User: The target is the 39 kDa initiator binding protein of Trichomonas vaginalis.

Target sequence: MDSNDLEASFTSRLPPEIVAALKRKSSRDPNSRFPRKLHMLLTYLASNPQLEEEIGLSWISDTEFKMKKKNVALVMGIKLNTLNVNLRDLAFEQLQHDKGGWTQWKRSGFTRNSVFEDPTQNDSPMHHHHHH

Starting antibody Fv, numbered sequentially along each chain: VH: EVQLQQSGPELVQPGASVKISCKTSGYSTNIKGAHWVKQSHGKSLEWIGGIYPVINYTSYKQSFKDKATLTVDKSSSTAYMELNSLTSEDSAVYYCATASTVYWGQGTLVTVSA VL: DILLTQSPAILSVSPGERVSFSCRASQSAGNGIHWFQQRINGSPRLLIEYSTELQSGIPSRFSGSGSGTDFTLTINSVESEDIADYYCQQNKNGILTFGSGTKLEIK

Modelled complex:
Amino acid sequence: MDSNDLEASFTSRLPPEIVAALKRKSSRDPNSRFPRKLHMLLTYLASNPQLEEEIGLSWISDTEFKMKKKNVALVMGIKLNTLNVNLRDLAFEQLQHDKGGWTQWKRSGFTRNSVFEDPTQNDSPMHHHHHH
Amino acid sequence: EVQLQQSGPELVQPGASVKISCKTSGYSTNIKGAHWVKQSHGKSLEWIGGIYPVINYTSYKQSFKDKATLTVDKSSSTAYMELNSLTSEDSAVYYCATASTVYWGQGTLVTVSA
Amino acid sequence: DILLTQSPAILSVSPGERVSFSCRASQSAGNGIHWFQQRINGSPRLLIEYSTELQSGIPSRFSGSGSGTDFTLTINSVESEDIADYYCQQNKNGILTFGSGTKLEIK
């Protein structure tokens, strides 16, 4: 299945409001746009196990998630290089790379039950000394 | 489309301080994160530190903790690095890069006169 | 702290030859090794990220491989514009680490 067919297969099985939200470009804070879209997709897919498995985007704990970057990029309507730029520029940390194209990730303030909503509320920066 | 423009070369006396700027431009102009890298003449790349305003995080290589200070002015999308108490060992080219390391500034030559 | 060891310090090859650059990590890096090119008087340029993912705009003669502790950058047919220093790099725990670099010379 080529990438255009695969993208259409994924997006046709998402609710129209999710598809619209993934395409929305306006935001009060452009730096929170990508994390919010990713979190919305993670949250929806948790209630749709077949599509969750096919796309490859799911929580593995309250604070860590896994994804197949190629499929997530297709669903989000961006190139893989653009996905990598967003992840690295916005402080997502890759924890592990597994077979089958799976990668594991975390980000400060990005958890199953919450996403960073307000930069001023991020008073708990990633602690430099927690590595001691 | 994203561009990083660094401030021009500096010739300074020992003991002085310098503040190097790194202005980000492009369609997404909010500064997301930046790294600073030192390269002495003929030497390898050496990471100084990085700053991520999106999560209010700054980190430094241990050897630069008392030498460098990283800041960001979000309103102008400009990252800054201040180097204090300059010696001849600080003479180098200094680069900024986006946190993804995809985009790099042109470098700023700092020369500390003997 | 992770150390990235690049050897040899200098590679000298003829135009059109295949060349490989070695990077060894002191601890497992997963696939989290990135490769940079730096031409004389130029800024660093990202070639490969996550061991194997070619950056947009980089010629297909460049490729990357490896995981764990041993990583390789390969140019399958060296061209004169490839004269440069090559660095591997890792991000871990908020710290960037560069290798010492390998200089590519053309005979």

Model: Every structure and binding verdict here comes from computation, not experiment.

User: The first mutant changes VH threonine 101 to arginine and VL asparagine 93 to glycine. Thr101 hydrogen-bonds to target Arg88, and Asn93 grazes target Glu93. Is binding preserved, improved or reduced?

Model: Sharply reduced, by prediction, with no reliable pose. The new arginine may repel target Arg88.

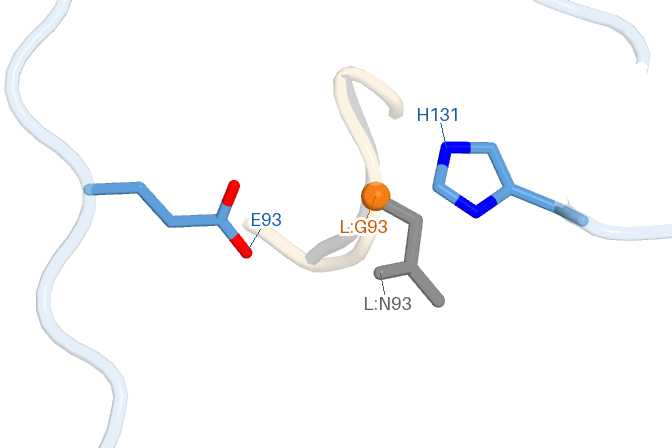
VL asparagine 93 to glycine near target Glu93, with the old side chain gray, the new orange and target residues blue. These views use one predicted model apiece and draw its polar contacts as dashes; the discussion ignores those that don't recur across predictions.

User: Rate VH valine 54 to glutamate, VL glycine 30 to leucine and VL glutamine 55 to valine. Val54 rests against target Asn31 and Leu90, Gly30 has no steady contact, and Gln55 brushes target Asn81.

Model: Strongly negative, most likely. The pose shifts, all three new residues only skim the target, and VL Asn31 loses its hydrogen bond to target Gln94. Glutamate may suit the greasy Leu90 poorly.

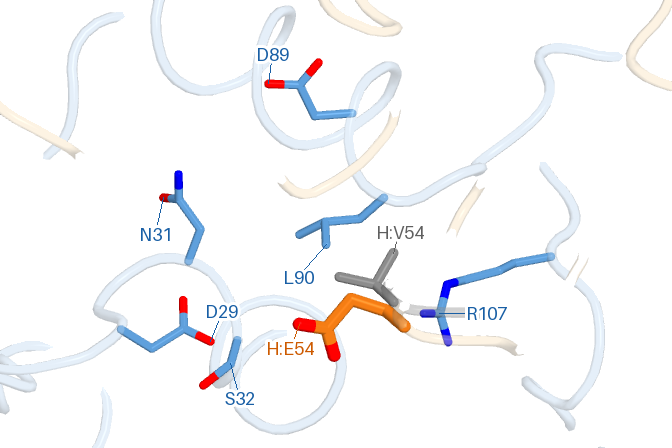
VH valine 54 to glutamate near target Asn31, Leu90 and Arg107.

User: VH Ser100 touches target Val85 and hydrogen-bonds to Arg88 and Asp89, while VL His34 lies against Arg88. Do serine 100 to asparagine and histidine 34 to phenylalanine improve complementarity?

Model: No, predicted binding worsens greatly, and no trustworthy pose emerges. Either larger side chain could crowd this spot.

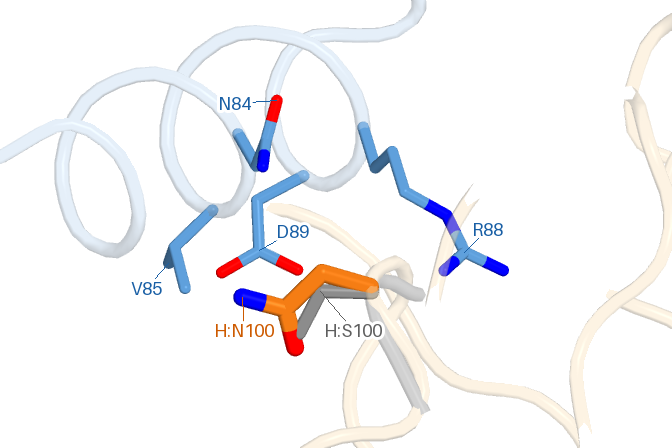
VH serine 100 to asparagine near target Val85, Arg88 and Asp89.

User: What about VH tyrosine 57 to leucine, VL histidine 34 to isoleucine and VL leucine 54 to glutamate? The old residues meet target Pro125, Arg88 and, faintly, Asn81, respectively.

Model: They erode predicted binding. Glu54 gains a backbone hydrogen bond to Asn81, but Leu57 has no steady contact, Ile34 hardly reaches Arg88, and VL Asn31 lets go of target Gln94 and His97. The flat rings probably fitted better.

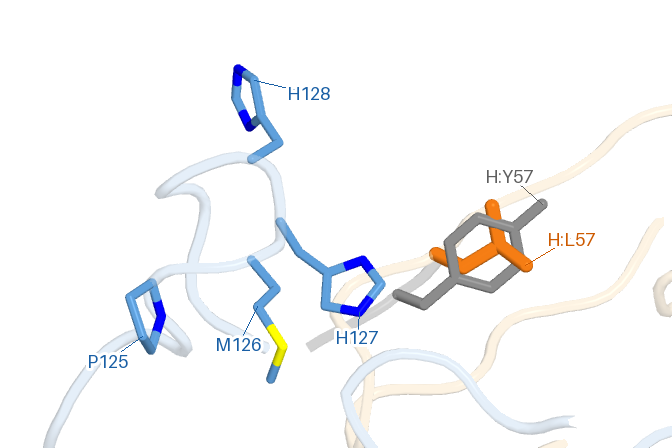
VH tyrosine 57 to leucine near target Pro125.

User: VH Ile31 grazes target Asn31, and VH Ser100 bonds to Arg88 and Asp89. How does binding fare with isoleucine 31 to aspartate and serine 100 to tyrosine?

Model: It is predicted to fall steeply, leaving no credible pose. Tyrosine may be too bulky for the serine's niche.

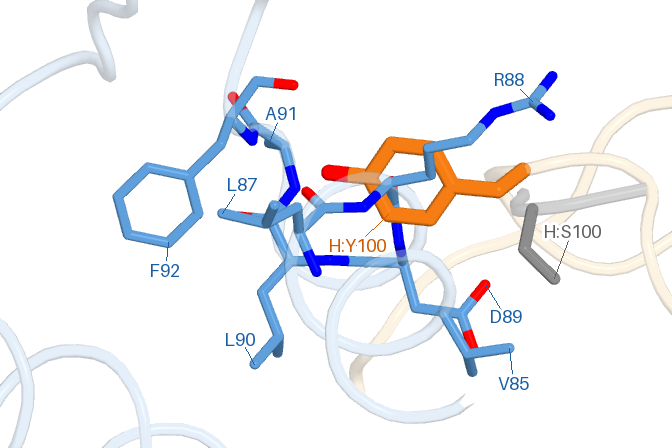
VH serine 100 to tyrosine near target Val85, Arg88 and Asp89.

User: Rate VH asparagine 56 to lysine with VH serine 100 to isoleucine. Asn56 brushes target Asn122 and Pro125, and Ser100 holds Asp89.

Model: Very negative, most likely, with the placement unresolved. Isoleucine lacks a hydroxyl to offer Asp89, though the lysine could also contribute.

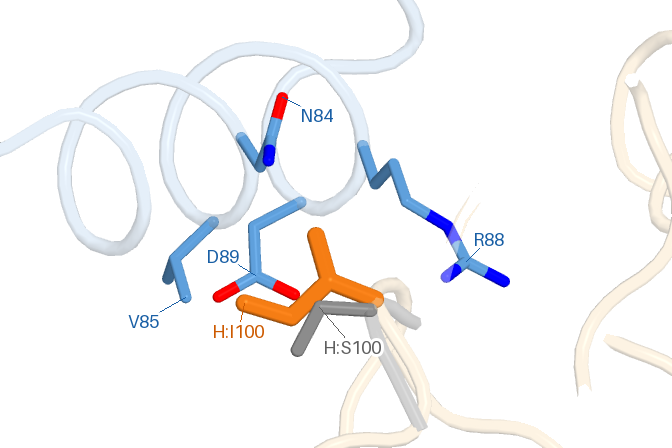
VH serine 100 to isoleucine near target Arg88 and Asp89.

User: VH Lys32 lies along target Asp89 and Leu90, and VL Ser56 makes a backbone hydrogen bond with target Asn81. Do lysine 32 to phenylalanine and serine 56 to methionine improve the fit?

Model: No, modelled binding is far worse, without a dependable pose. Lysine's flexible chain and positive tip plausibly suit a leucine and aspartate pair better than a ring does.

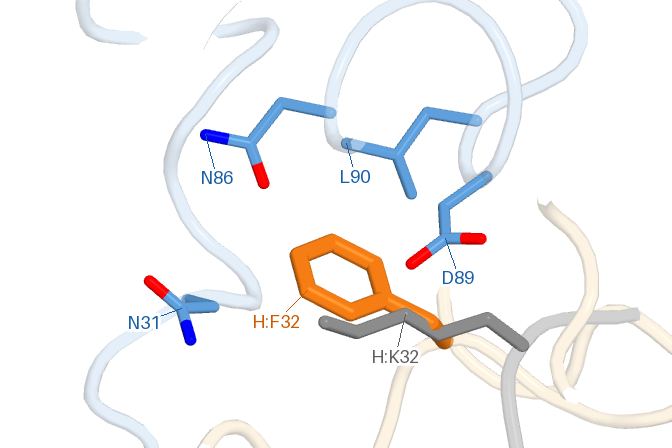
VH lysine 32 to phenylalanine near target Asp89 and Leu90.

User: Explain the effect of VH isoleucine 55 to phenylalanine, VL histidine 34 to tyrosine and VL glutamate 53 to aspartate. Ile55 touches target Ala91 and Ser108, His34 touches Arg88, and Glu53 forms a salt bridge with Lys69 and bonds to Asn84.

Model: They badly erode predicted binding, and no convincing pose remains. The larger rings may crowd the interface, or the shorter acid may miss Lys69.

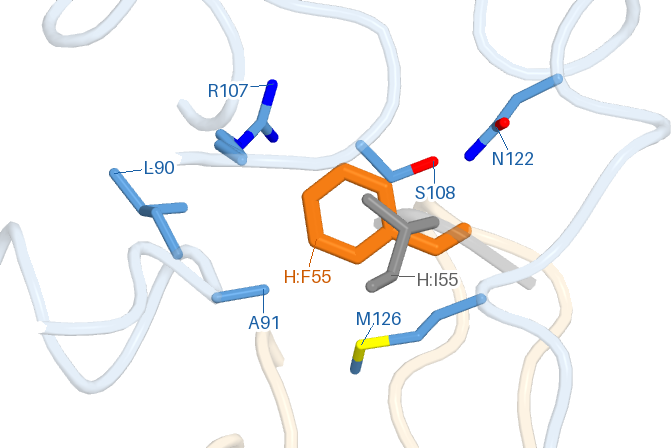
VH isoleucine 55 to phenylalanine near target Ala91 and Ser108.

User: Is binding preserved, improved or reduced by VH isoleucine 55 to methionine and VH tyrosine 57 to leucine? These positions cover target Ala91, Ser108 and Pro125.

Model: Reduced, in the model. Met55 keeps Ala91 but trades Ser108 for Arg107, the pose shifts, and VH Val54 leaves target Leu90. Leu57 again finds no steady partner, suggesting the tyrosine's reach helps.

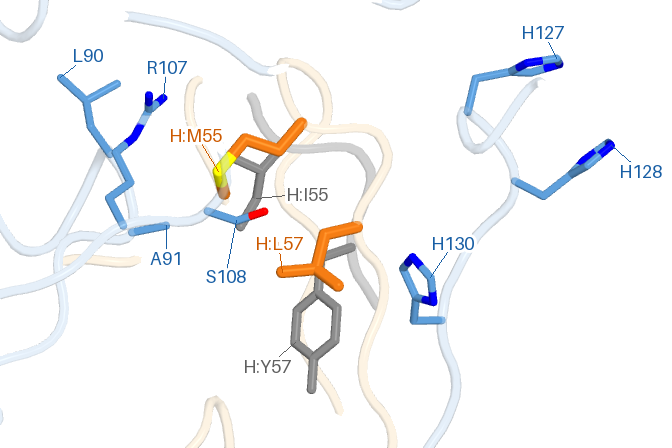
VH isoleucine 55 to methionine and tyrosine 57 to leucine near target Ala91, Arg107 and Ser108.

User: Rate three VH changes: asparagine 30 to threonine, lysine 32 to proline and valine 54 to glutamate. Asn30 skims target Asp29 through Asn31, Lys32 meets Asp89 and Leu90, and Val54 meets Asn31 and Leu90.

Model: Heavily negative, most likely, with no reliable placement. Proline may distort the loop, and Glu54 again brings charge toward Leu90.

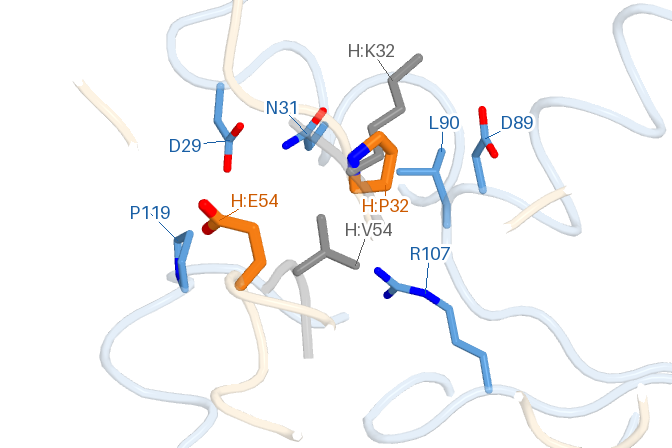
VH valine 54 to glutamate and lysine 32 to proline near target Asp89 and Leu90.

User: VH Ser59 has no steady contact, while VL Tyr50 spans target Asn84, Arg88 and Gln94. Do serine 59 to threonine and tyrosine 50 to aspartate improve complementarity?

Model: No, predicted binding is about unchanged. Thr59 stays uninvolved, and Asp50 forms a salt bridge with target Lys69. As the pose shifts, VH Gly33 gains a backbone bond to Asp89 and VH Ser100 loses its bond to Arg88. Gains and losses seem to cancel.

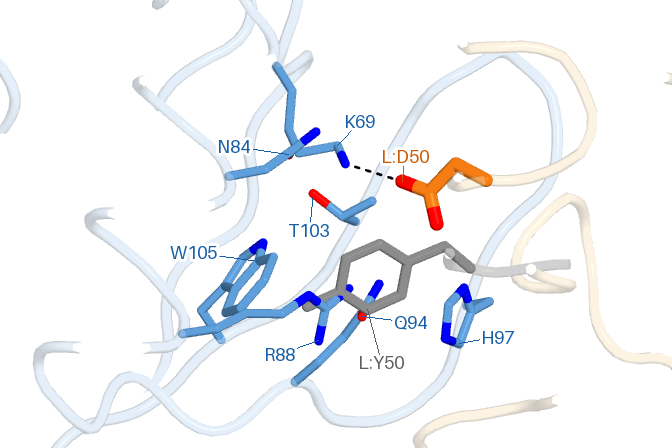
VL tyrosine 50 to aspartate near target Lys69, Asn84 and Arg88.

User: How do VH threonine 29 to tyrosine and VL glycine 32 to asparagine affect binding? Neither old residue steadily touches the target.

Model: They boost predicted binding, and this mutant becomes the running best. Tyr29 hydrogen-bonds to target Asp89, and VH Lys32 gains a salt bridge to target Asp29, although VH Val54 leaves target Asn31. Asn32 makes no steady contact, so tyrosine's longer reach is the likelier cause, but it isn't tested alone.

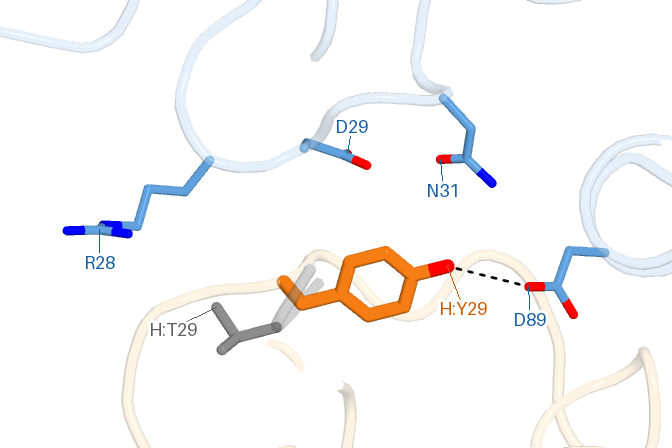
VH threonine 29 to tyrosine near target Asp29 and Asp89.

User: On that new base, is binding preserved, improved or reduced by VH serine 100 to arginine and VL serine 56 to asparagine? Ser100 bonds to target Arg88 and Asp89, and Ser56 to Asn81.

Model: Greatly reduced, by prediction, with no settled pose. Every Ser100 replacement has fared this way, always alongside another change, which suggests room for only a small residue.

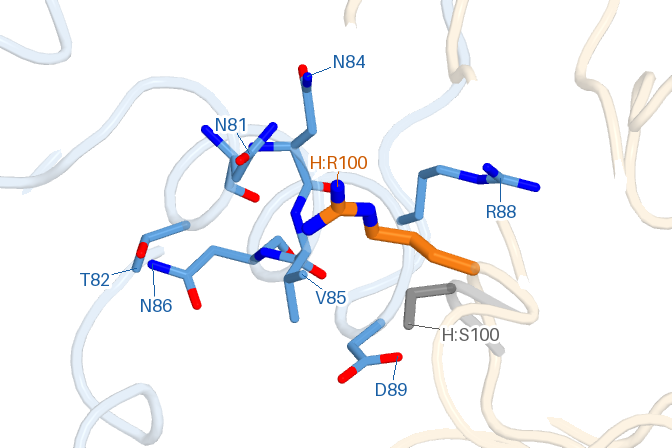
VH serine 100 to arginine near target Val85, Arg88 and Asp89.

User: Rate VH asparagine 30 to valine with VH lysine 32 to leucine. Asn30 grazes target Asp29, while Lys32 pairs with it and touches Asp89 and Leu90.

Model: Strongly negative, most likely, and the pose is uncertain. Like phenylalanine and proline, leucine removes a positive charge from an acidic neighborhood, which may explain the loss.

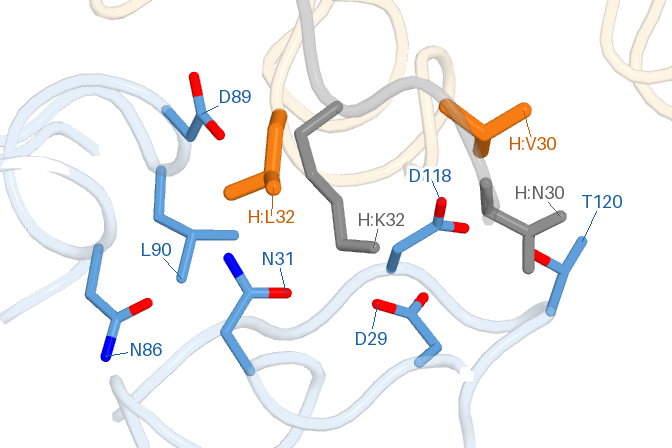
VH lysine 32 to leucine and asparagine 30 to valine near target Asp29, Asp89 and Leu90.

User: Do VL glutamine 55 to valine, asparagine 91 to aspartate and asparagine 93 to glycine improve complementarity? Gln55 brushes target Asn81, Asn91 brushes Arg88, and Asn93 has a backbone bond to Glu93.

Model: Yes, predicted binding improves, and all three join the running best. Asp91 forms a salt bridge with Arg88, while Val55 and Gly93 keep their predecessors' contacts. The pose shifts, VL Glu49 bonds to Asn81, and VH Lys32 loses its bridge to Asp29. The added acid is the likeliest contributor, though it isn't isolated.

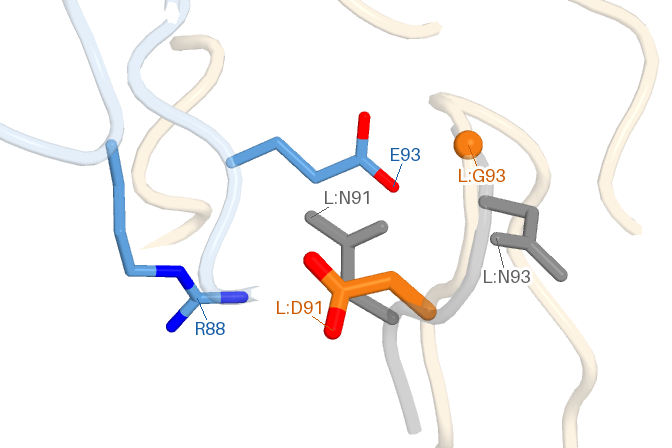
VL asparagine 93 to glycine and asparagine 91 to aspartate near target Glu93 and Arg88.

User: Explain the effect of VH tyrosine 27 to leucine, VL histidine 34 to arginine and VL tyrosine 50 to serine. Tyr27 now touches target Asp89, His34 touches Arg88, and Tyr50 covers Asn84, Arg88 and Gln94.

Model: They severely erode predicted binding. Leu27 loses contact, and Arg34 sits close to Arg88, probably repelling it. Ser50 bonds to target Lys69, but the pose shifts and VL Glu49 loses its bonds to Asn81 and Asn84.

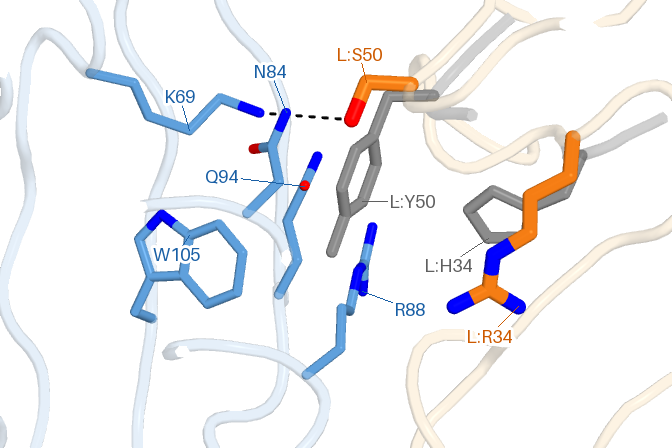
VL tyrosine 50 to serine and histidine 34 to arginine near target Lys69 and Arg88.

User: Which design is best overall?

Model: The one with VH Tyr29 and VL Asn32, Val55, Asp91 and Gly93. It is predicted to bind better than the start, with a confident interface, though Tyr29's bond to Asp89 does not persist.

Final sequence: VH: EVQLQQSGPELVQPGASVKISCKTSGYSYNIKGAHWVKQSHGKSLEWIGGIYPVINYTSYKQSFKDKATLTVDKSSSTAYMELNSLTSEDSAVYYCATASTVYWGQGTLVTVSA VL: DILLTQSPAILSVSPGERVSFSCRASQSAGNNIHWFQQRINGSPRLLIEYSTELVSGIPSRFSGSGSGTDFTLTINSVESEDIADYYCQQDKGGILTFGSGTKLEIK

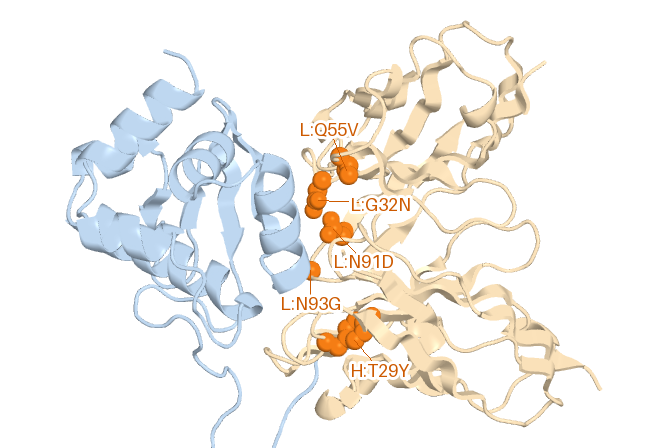
The final complex, target pale blue and binder pale orange, with changed side chains as orange spheres.

User: What does this target want from a binder?

Model: The predictions favor a close fit around target Arg88 and Asp89. Arg88 takes acids at VL 49 and 91, plus VL His34. Asp89 takes a small hydroxyl at VH 100, lysine at VH 32 and nearby backbone bonds.

Around that center, they favor VL Glu53 for target Lys69, VH Tyr52 and Ile55 over target Ala91, and keeping VH Val54 and Tyr57. VL 50 appears to accept tyrosine or aspartate.

They disfavor positive charge beside Arg88, bulk at VH 100, uncharged residues at VH 32 and glutamate at VH 54. Since every mutant combines changes, these preferences remain inferences.